Engineer: The target is a transglycosylase SLT domain-containing protein from an unclassified Nonomuraea.

Target sequence: MDSKRALNGTLISVTAFTTLGATFGATVSATAVWAESKPPIRTGVWTTSAQPKMAAVRPASRNKKIALGHVVQRAWNYQEFRCLDNLWTRESNWNHRALNHSSGAYGIPQALPAGKMSGAGRDWKSNPETQIRWGLAYIKGRYGRPCGAWGHWKSHNWY

Starting binder: QKELTKEEAEQKLMSILLKIRETTNEDNFDKAFDKFEEKEIEFFSKYFGPDTLEEFISFIKDILR

Predicted structure:
């Protein structure tokens, strides 16, 4: 599926400030991540990081919320969601418009060829939920559960 | 009541937290979440360590906000 992978999208989970009702943490930007040569700041992304934001929601957070609902619908537990989070952070950093220019892999799950996602809906290029539904069906069919896919990724750098 | 496996408890907790988000708005989400914690944390704590339960809830809450 994904012969080209995001470079080292390192997950950062740090903690803990309290001013804001929740650690928003938001997994941002993997560190030395994929695209070290030029991490694309599409623009206007909010300044990063520890700054709390009121109702502002980054696209990645919103996409994770959508995926969480589908994980719950599939009766998968927290560990499966953490595996999914690791996987799709490394693949796309949850950017539903992520494109690997070398391979053509696209979207949150980095589908390859990208057009396979059209089976989940005509709006697959722009709709993160369509991409998420497709990606979860792919994971279920090939690996059974997200932790199976993540385990494969850790061994092979693709899934 | 019913004994759960750890996996079942985690799935149930995620489902409940998602339901709280679905039934609240921006103005009352934190309060409803705090009420849930006050009422249910002891039940779920037997399936997690204390720091792990707090991290689970905080992680999911941040995603749902």
């Amino acid at each position: 599926m994904d012969s080209k992978r995001a470079l080292n999208g390192t997950l950062i989970s740090v903690t803990a400030f309290t001013t804001l009702g929740a650690t928003f943490g938001a997994t941002v930007s993997a560190t030395a991540v994929w695209a070290e040569s030029k991490p694309p700041i599409r623009t206007g992304v909010w300044t990063t990081s520890a700054q709390p934001k009121m109702a502002a929601v980054r696209p990645a957070s919103r996409n994770k919320k959508i995926a969480l609902g589908h994980v719950v619908q599939r009766a998968w537990n927290y560990q499966e969601f953490r595996c999914l989070d690791n996987l799709w952070t490394r693949e796309s950093n949850w950017n539903h418009r992520a494109l690997n220019h070398s391979s053509g892999a696209y979207g949150i799950p980095q589908a390859l060829p990208a057009g396979k996602m059209s089976g989940a809906g005509r709006d697959w290029k722009s709709n993160p939920e369509t991409q998420i539904r497709w990606g979860l069906a792919y994971i279920k069919g090939r690996y059974g559960r997200p932790c199976g896919a993540w385990g494969h990724w850790k061994s092979h750098n693709w899934y | 009541q019913k004994e759960l496996t750890k996996e079942e408890a985690e799935q149930k907790l995620m489902s409940i937290l998602l339901k709280i988000r679905e039934t609240t708005n921006e103005d009352n989400f934190d309060k409803a979440f705090d009420k849930f914690e006050e009422k249910e944390i002891e039940f779920f704590s037997k399936y997690f360590g204390p720091d792990t339960l707090e991290e689970f809830i905080s992680f999911i809450k941040d995603i749902l906000r």

Analyst: However plausible they look, these structures and binding effects are all computed, not measured.

Engineer: What does Glu7→Pro do in the binder's first helix?

Analyst: Predicted binding is essentially unchanged. Glu7 only grazes target Asn77, as does proline, so there seems little to lose. The starting binder remains the best design so far.

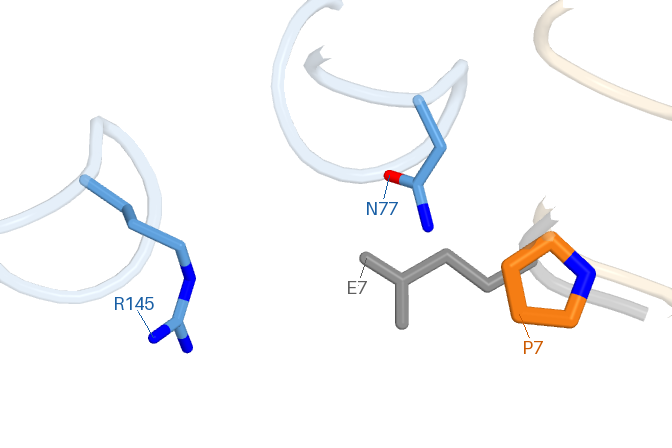
Glu7→Pro near target Asn77 and Arg145, with the old side chain gray, the new one orange and target residues blue. Throughout, dashed lines are the polar contacts of just the one model drawn; the text follows the consensus of the predictions, so the two can differ.

Engineer: And Ile60→Glu, in the third helix?

Analyst: That candidate is far less likely to bind, by the model. Ile60 rests against target Leu68 and Tyr78, while the mutant has no reliable predicted placement. Burying a carboxylate against those largely nonpolar side chains probably costs too much.

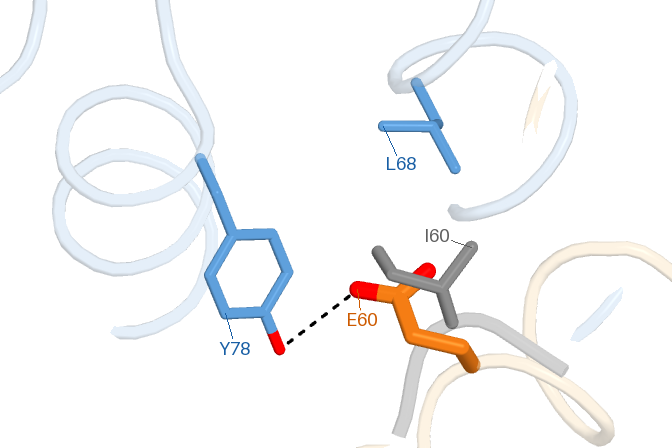
Ile60→Glu beside target Leu68 and Tyr78.

Engineer: What about Met14→Ala, Phe59→Tyr and Leu64→Met together?

Analyst: Predicted binding is much weaker. Met14 lies against target Val72, Asn77 and Tyr78; Phe59 against target Tyr78, Phe81 and Arg82; and Leu64 against target Lys65 and Leu68. Alanine could leave a hollow, but the new arrangement is uncertain and any of the three may be responsible.

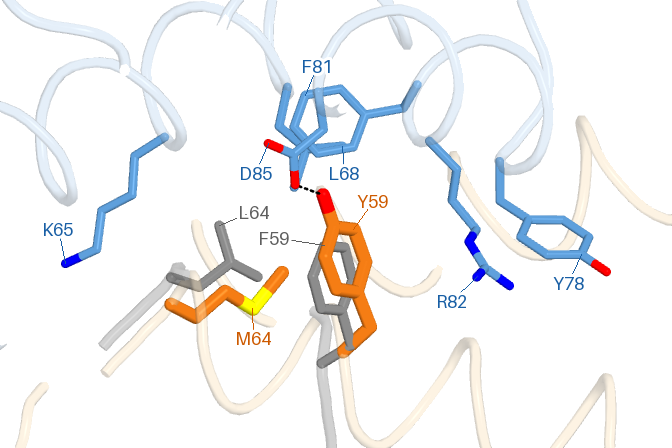
Phe59→Tyr and Leu64→Met with target Lys65, Leu68, Tyr78, Phe81 and Arg82.

Engineer: How does Met14→Phe fare alone?

Analyst: It is predicted to impair binding. Flexible methionine fits among target Val72, Asn77 and Tyr78, and a rigid ring may not, though the model cannot place this candidate with confidence.

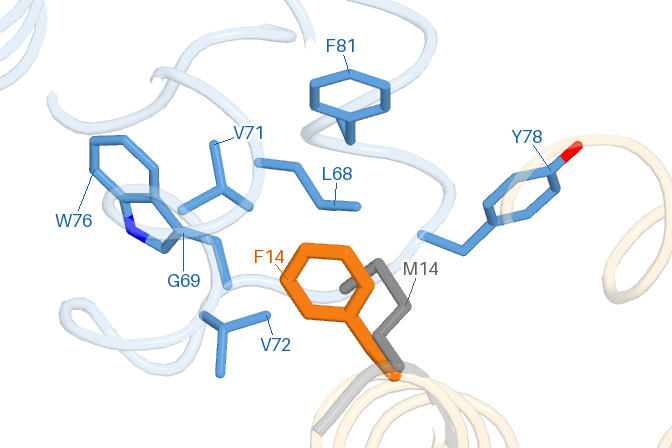
Met14→Phe overlaid on the earlier pose, near target Leu68, Val72 and Tyr78.

Engineer: Suppose the binder takes Gln11→Ser, Phe59→Tyr and Ile63→Gln.

Analyst: It is predicted to bind far worse. Gln11 touches target Ala75, Ile63 sits against target Lys64, Lys65 and Phe81, and Phe59 shares that last contact. Adding polar groups around the target's Phe81 may be costly, but no dependable structure emerges and the effects cannot be separated.

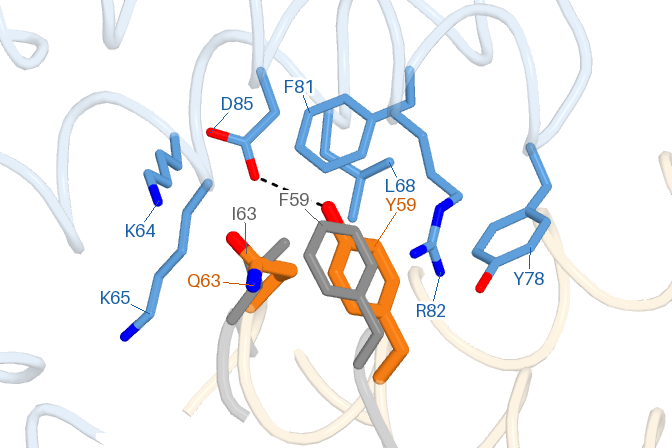
Phe59→Tyr and Ile63→Gln with target Lys64, Lys65, Tyr78 and Phe81.

Engineer: What happens with Glu7→Tyr, Phe59→Val and Ile63→Gln?

Analyst: The set is predicted to destabilize the complex greatly, and the binder's position becomes unclear. Valine removes the ring lying on target Tyr78 and Phe81, and glutamine makes a neighboring contact polar. Those are plausible causes, while the effect of tyrosine near target Asn77 cannot be read from this combination.

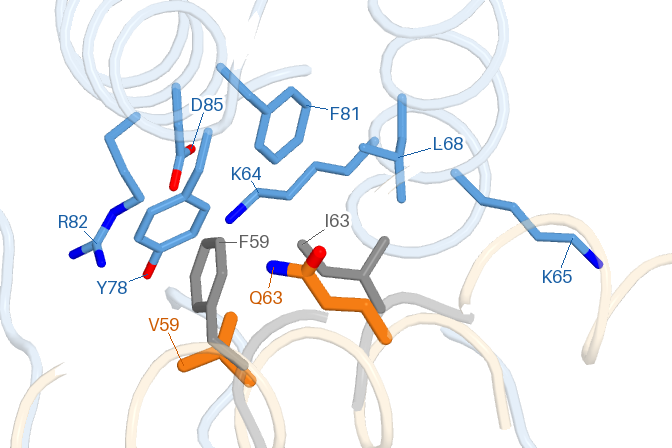
Phe59→Val and Ile63→Gln overlaid on the earlier pose, near target Lys64, Tyr78 and Phe81.

Engineer: How about Phe56→Asn, Leu64→Ala and Arg65→Val?

Analyst: By the model, binding becomes much less likely. Phe56 meets target Tyr78, Leu64 covers target Lys65 and Leu68, and the binder's terminal Arg65 just brushes target Val57. Losing two sizable hydrophobic side chains could explain it, although there is no trustworthy new structure to check.

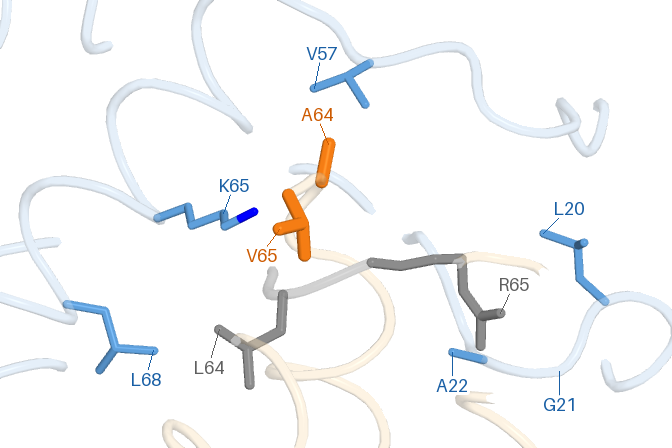
Leu64→Ala and Arg65→Val overlaid on the earlier pose, near target Val57, Lys65 and Leu68.

Engineer: And Glu7→Asp with Leu18→Ile and Leu64→Ile?

Analyst: Predicted binding is weaker, with no settled placement. Glu7 has little contact, but Leu18 leans on target Val72 and Leu64 on target Lys65 and Leu68. Isoleucine branches closer to the backbone and might fit these spots less well, though no mutation is isolated.

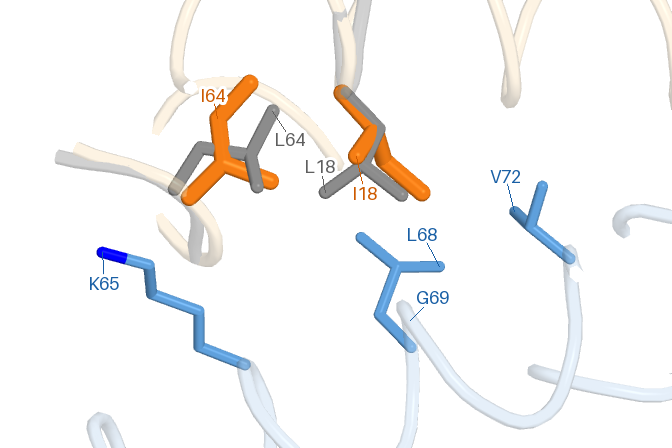
Leu18→Ile and Leu64→Ile overlaid on the earlier pose, near target Lys65, Leu68 and Val72.

Engineer: What does Phe59→Trp do?

Analyst: The candidate is about as likely to bind, by the model. Tryptophan keeps target Phe81 and Arg82 and reaches Asp85, but leaves Tyr78. That target tyrosine also loses binder Ile60 and gains binder Phe48. The exchanges appear to balance, and the starting binder is still the best design so far.

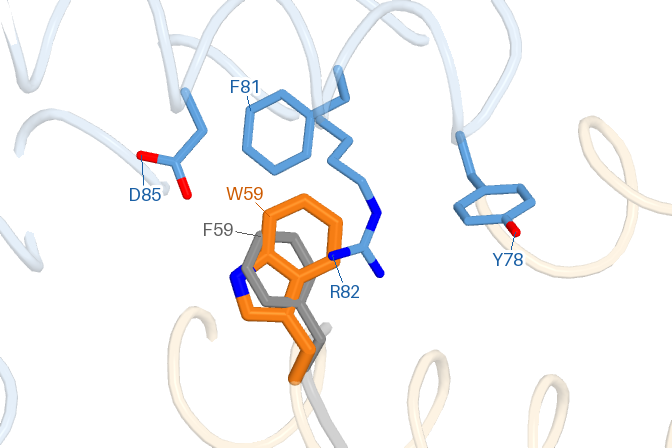
Phe59→Trp with target Tyr78, Phe81, Arg82 and Asp85, the old binder overlaid on the new pose.

Engineer: What about Arg21→Lys in the first helix?

Analyst: It is predicted to bind worse, and its placement is unreliable. Arg21 sits near the like charge of target Lys65. Lysine keeps that positive charge, so the contacts do not explain the decline.

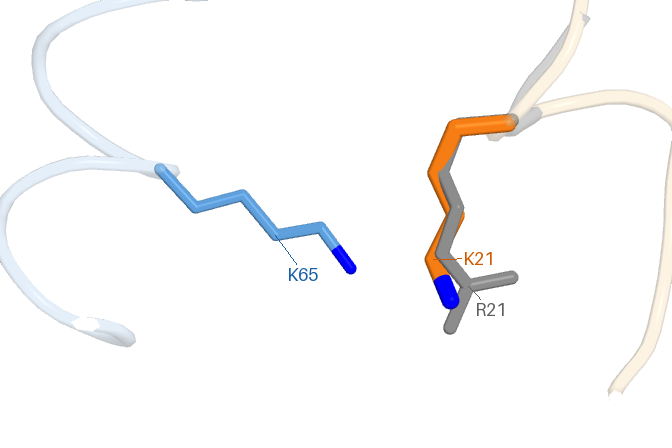
Arg21→Lys overlaid on the earlier pose, near target Lys65.

Engineer: And Phe59→Leu?

Analyst: This mutation is predicted to destabilize the complex. Phenylalanine spans target Tyr78, Phe81 and Arg82, whereas leucine's contacts cannot be assigned confidently. Since tryptophan is tolerated, the site probably prefers a broad aromatic face.

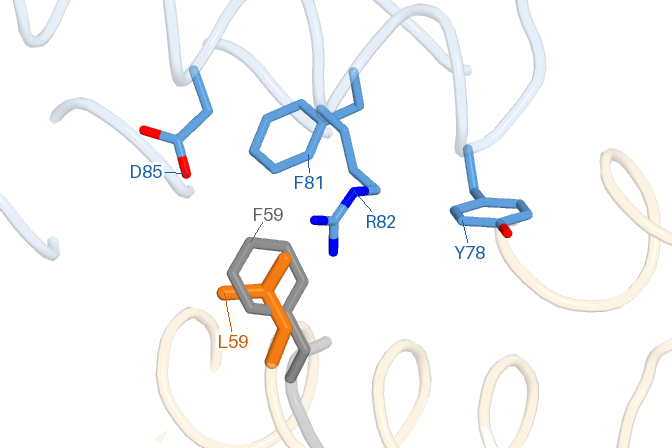
Phe59→Leu with target Tyr78, Phe81, Arg82 and Asp85.

Engineer: How do Glu7→Asp, Ile63→Pro and Arg65→Ile fare?

Analyst: They are predicted to impair binding severely, leaving no clear bound arrangement. Glu7 and Arg65 hardly meet the target, while Ile63 contacts its Lys64, Lys65 and Phe81. Proline lacks the backbone hydrogen that a helix needs, so it is the natural suspect, though an unproven one.

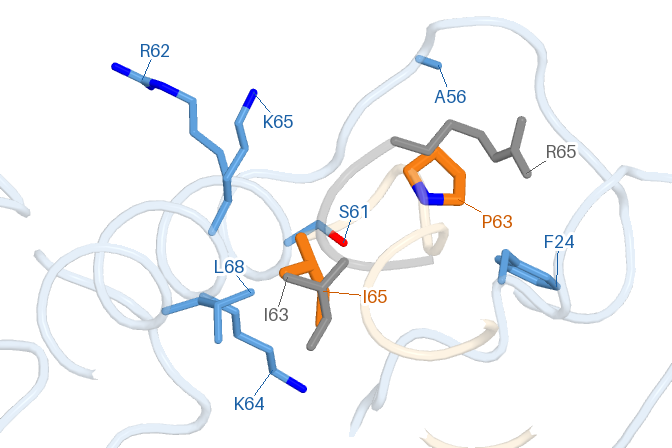
Ile63→Pro and Arg65→Ile overlaid on the earlier pose, near target Lys64, Lys65 and Leu68.

Engineer: What does Phe56→Ile do in the third helix?

Analyst: Predicted binding is much stronger, and this becomes the best design so far. Both side chains lie against target Tyr78, so the contacts alone do not account for the gain. The smaller, still hydrophobic isoleucine may let the helix settle more comfortably.

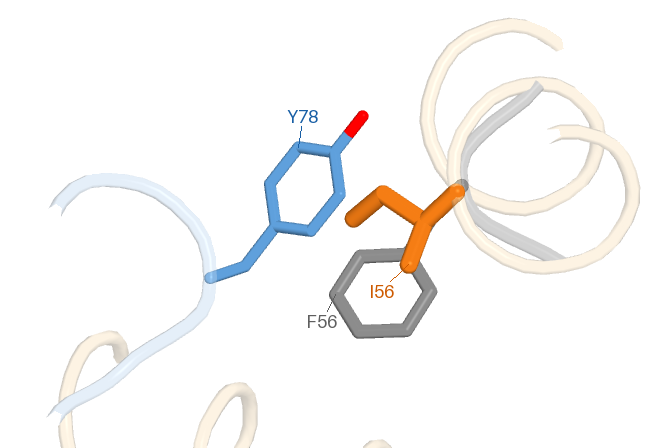
Phe56→Ile beside target Tyr78, the old binder overlaid on the new pose.

Engineer: With Ile56 kept, what about Glu7→Asp, Glu22→Leu and Leu64→Tyr?

Analyst: That candidate is predicted to bind much worse, with its position in doubt. Glu7 now rests on target Asn77, Glu22 has no consistent partner, and Leu64 lies on target Lys65 and Leu68. Aspartate might fall short or tyrosine might crowd its site; the result cannot distinguish them.

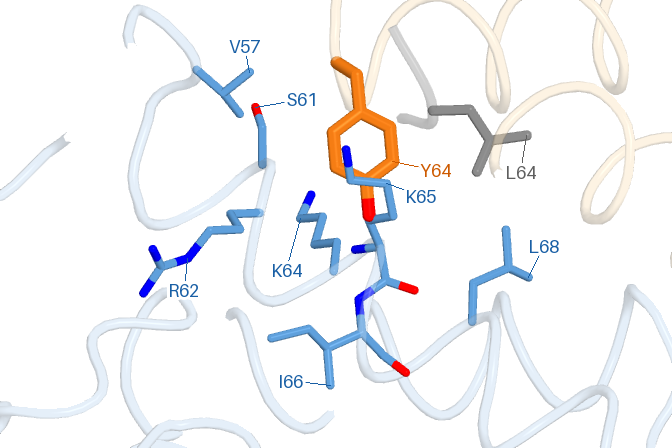
Leu64→Tyr overlaid on the earlier pose, near target Lys64, Lys65 and Leu68.

Engineer: And Glu7→Tyr as the only addition to the Ile56 design?

Analyst: It is predicted to improve binding greatly, giving a new best design so far. Tyrosine keeps the contact with target Asn77, and binder Glu10 gains a hydrogen bond to the backbone of target Gln79. The ring may cover the target's loop better and steady that end of the helix. Its earlier appearance alongside Val59 and Gln63 therefore says little about tyrosine itself.

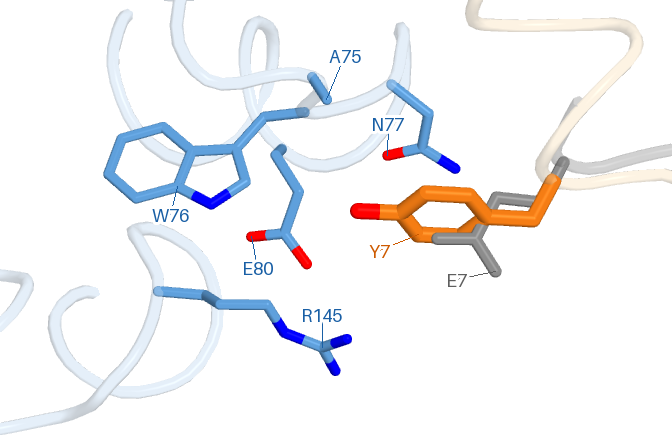
Glu7→Tyr with target Ala75, Trp76, Asn77, Glu80 and Arg145.

Engineer: With Tyr7 and Ile56 in place, what does Glu10→Asp do?

Analyst: Predicted binding stays about level. Glu10 hydrogen bonds to target Asn77 and the backbone of Tyr78 and Gln79. The shorter aspartate still touches Asn77 and Tyr78, but of those bonds keeps only the one to Tyr78. A new hydrogen bond from binder Glu55 to target Tyr78 may compensate. Glu10 is retained.

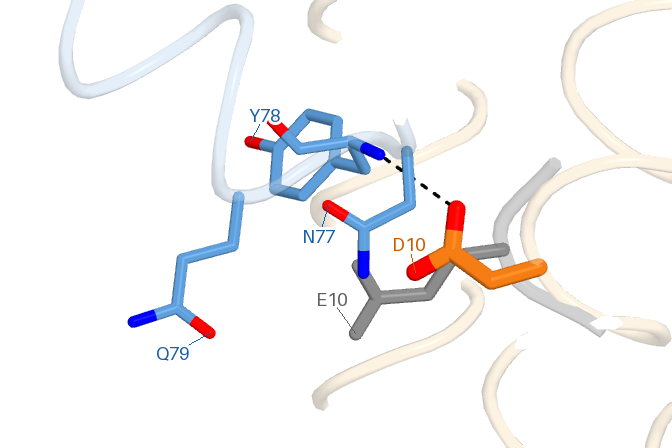
Glu10→Asp with target Asn77, Tyr78 and Gln79.

Engineer: How about Phe43→Lys in the second helix?

Analyst: The model finds it neither more nor less likely to bind. Neither side chain makes lasting contact with the target, which probably explains the indifference. The best design so far keeps Phe43.

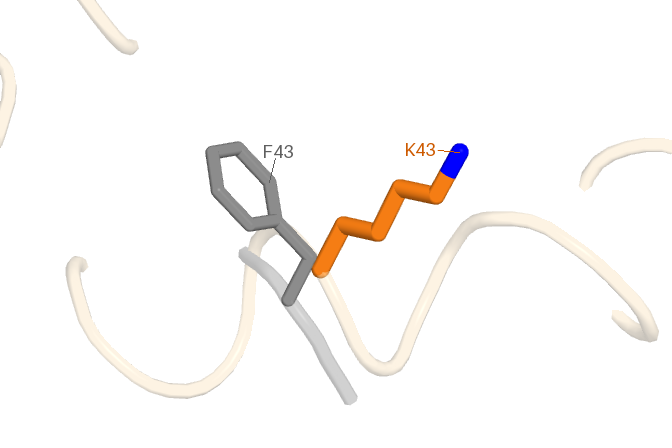
Phe43→Lys, with no target residue close enough to be drawn.

Engineer: And Leu18→Ser?

Analyst: It is predicted to impair binding. Leucine sits against target Val72, which the small, polar serine scarcely reaches, and binder Glu10 loses its bond to the target's Tyr78 backbone. Binder Met14 picks up target Leu68, and binder Leu64 forms a backbone hydrogen bond with target Lys65, but these apparently do not make up the loss.

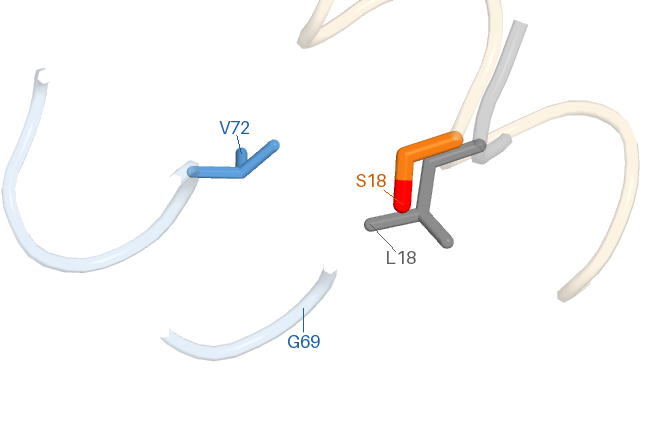
Leu18→Ser near target Gly69 and Val72.

Engineer: What happens with Ser15→Ala, Ile60→Leu and Ile63→Val?

Analyst: Together they are predicted to stabilize the complex, making this the best design so far. Ala15, like serine, only skims target Val72. Leu60 keeps isoleucine's contacts with target Leu68, Tyr78 and Phe81, while Val63 keeps target Lys64 and Phe81 but releases Lys65. Binder Met14 shifts from target Val72 to Leu68. Subtle repacking or alanine's preference for helices may help, but no single mutation can take the credit.

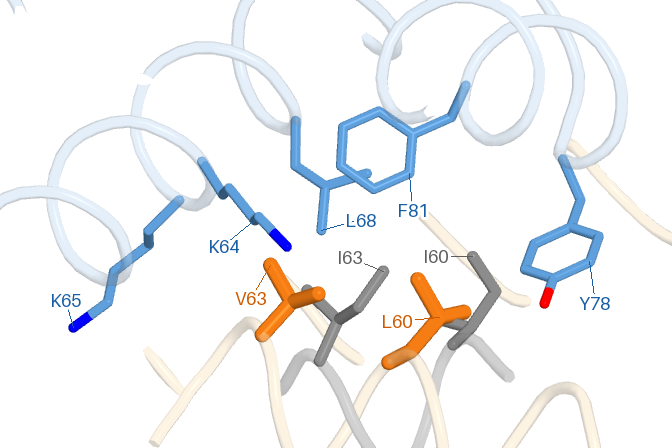
Ile60→Leu and Ile63→Val with target Lys64, Lys65, Leu68, Tyr78 and Phe81.

Engineer: Which design is best overall?

Analyst: The one carrying Glu7→Tyr, Ser15→Ala, Phe56→Ile, Ile60→Leu and Ile63→Val. It is predicted to bind far better than the start, with a confidently modelled interface.

Final binder: QKELTKYEAEQKLMAILLKIRETTNEDNFDKAFDKFEEKEIEFFSKYFGPDTLEEIISFLKDVLR

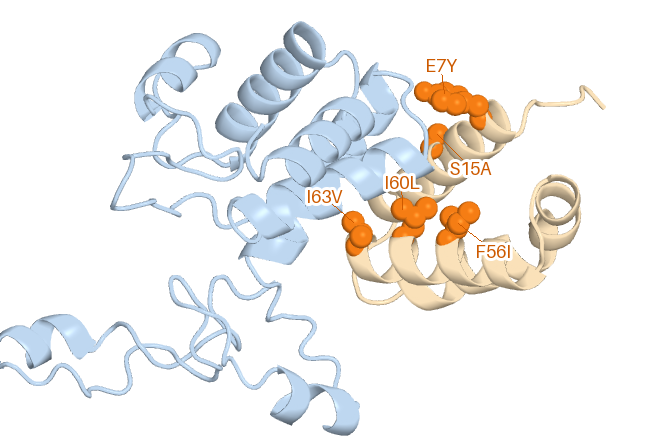
The final complex, with the target pale blue, the binder pale orange and side chains that differ from the start as orange spheres.

Engineer: What does this target want from a binder?

Analyst: The predictions favor hydrophobic coverage of target Leu68, Val72, Tyr78 and Phe81 by the binder's first and third helices. On the binder, that means flexible methionine at 14, leucine at 18, isoleucine over phenylalanine at 56, an aromatic ring at 59, and aliphatic side chains at 60, 63 and 64.

At the edges, they favor binder Tyr7 against target Asn77, and an acidic residue at 10 to hydrogen bond with the target's Asn77–Gln79 stretch. The final model also has binder Gln11 bonding to the backbone of target Ala75, and a salt bridge between binder Glu55 and target Arg82.

They argue against glutamate at binder position 60, phenylalanine at 14, serine at 18, leucine at 59 and lysine in place of Arg21. Polar residues or proline at 63 and replacements for Leu64 also look risky, though that evidence comes only from combined mutations.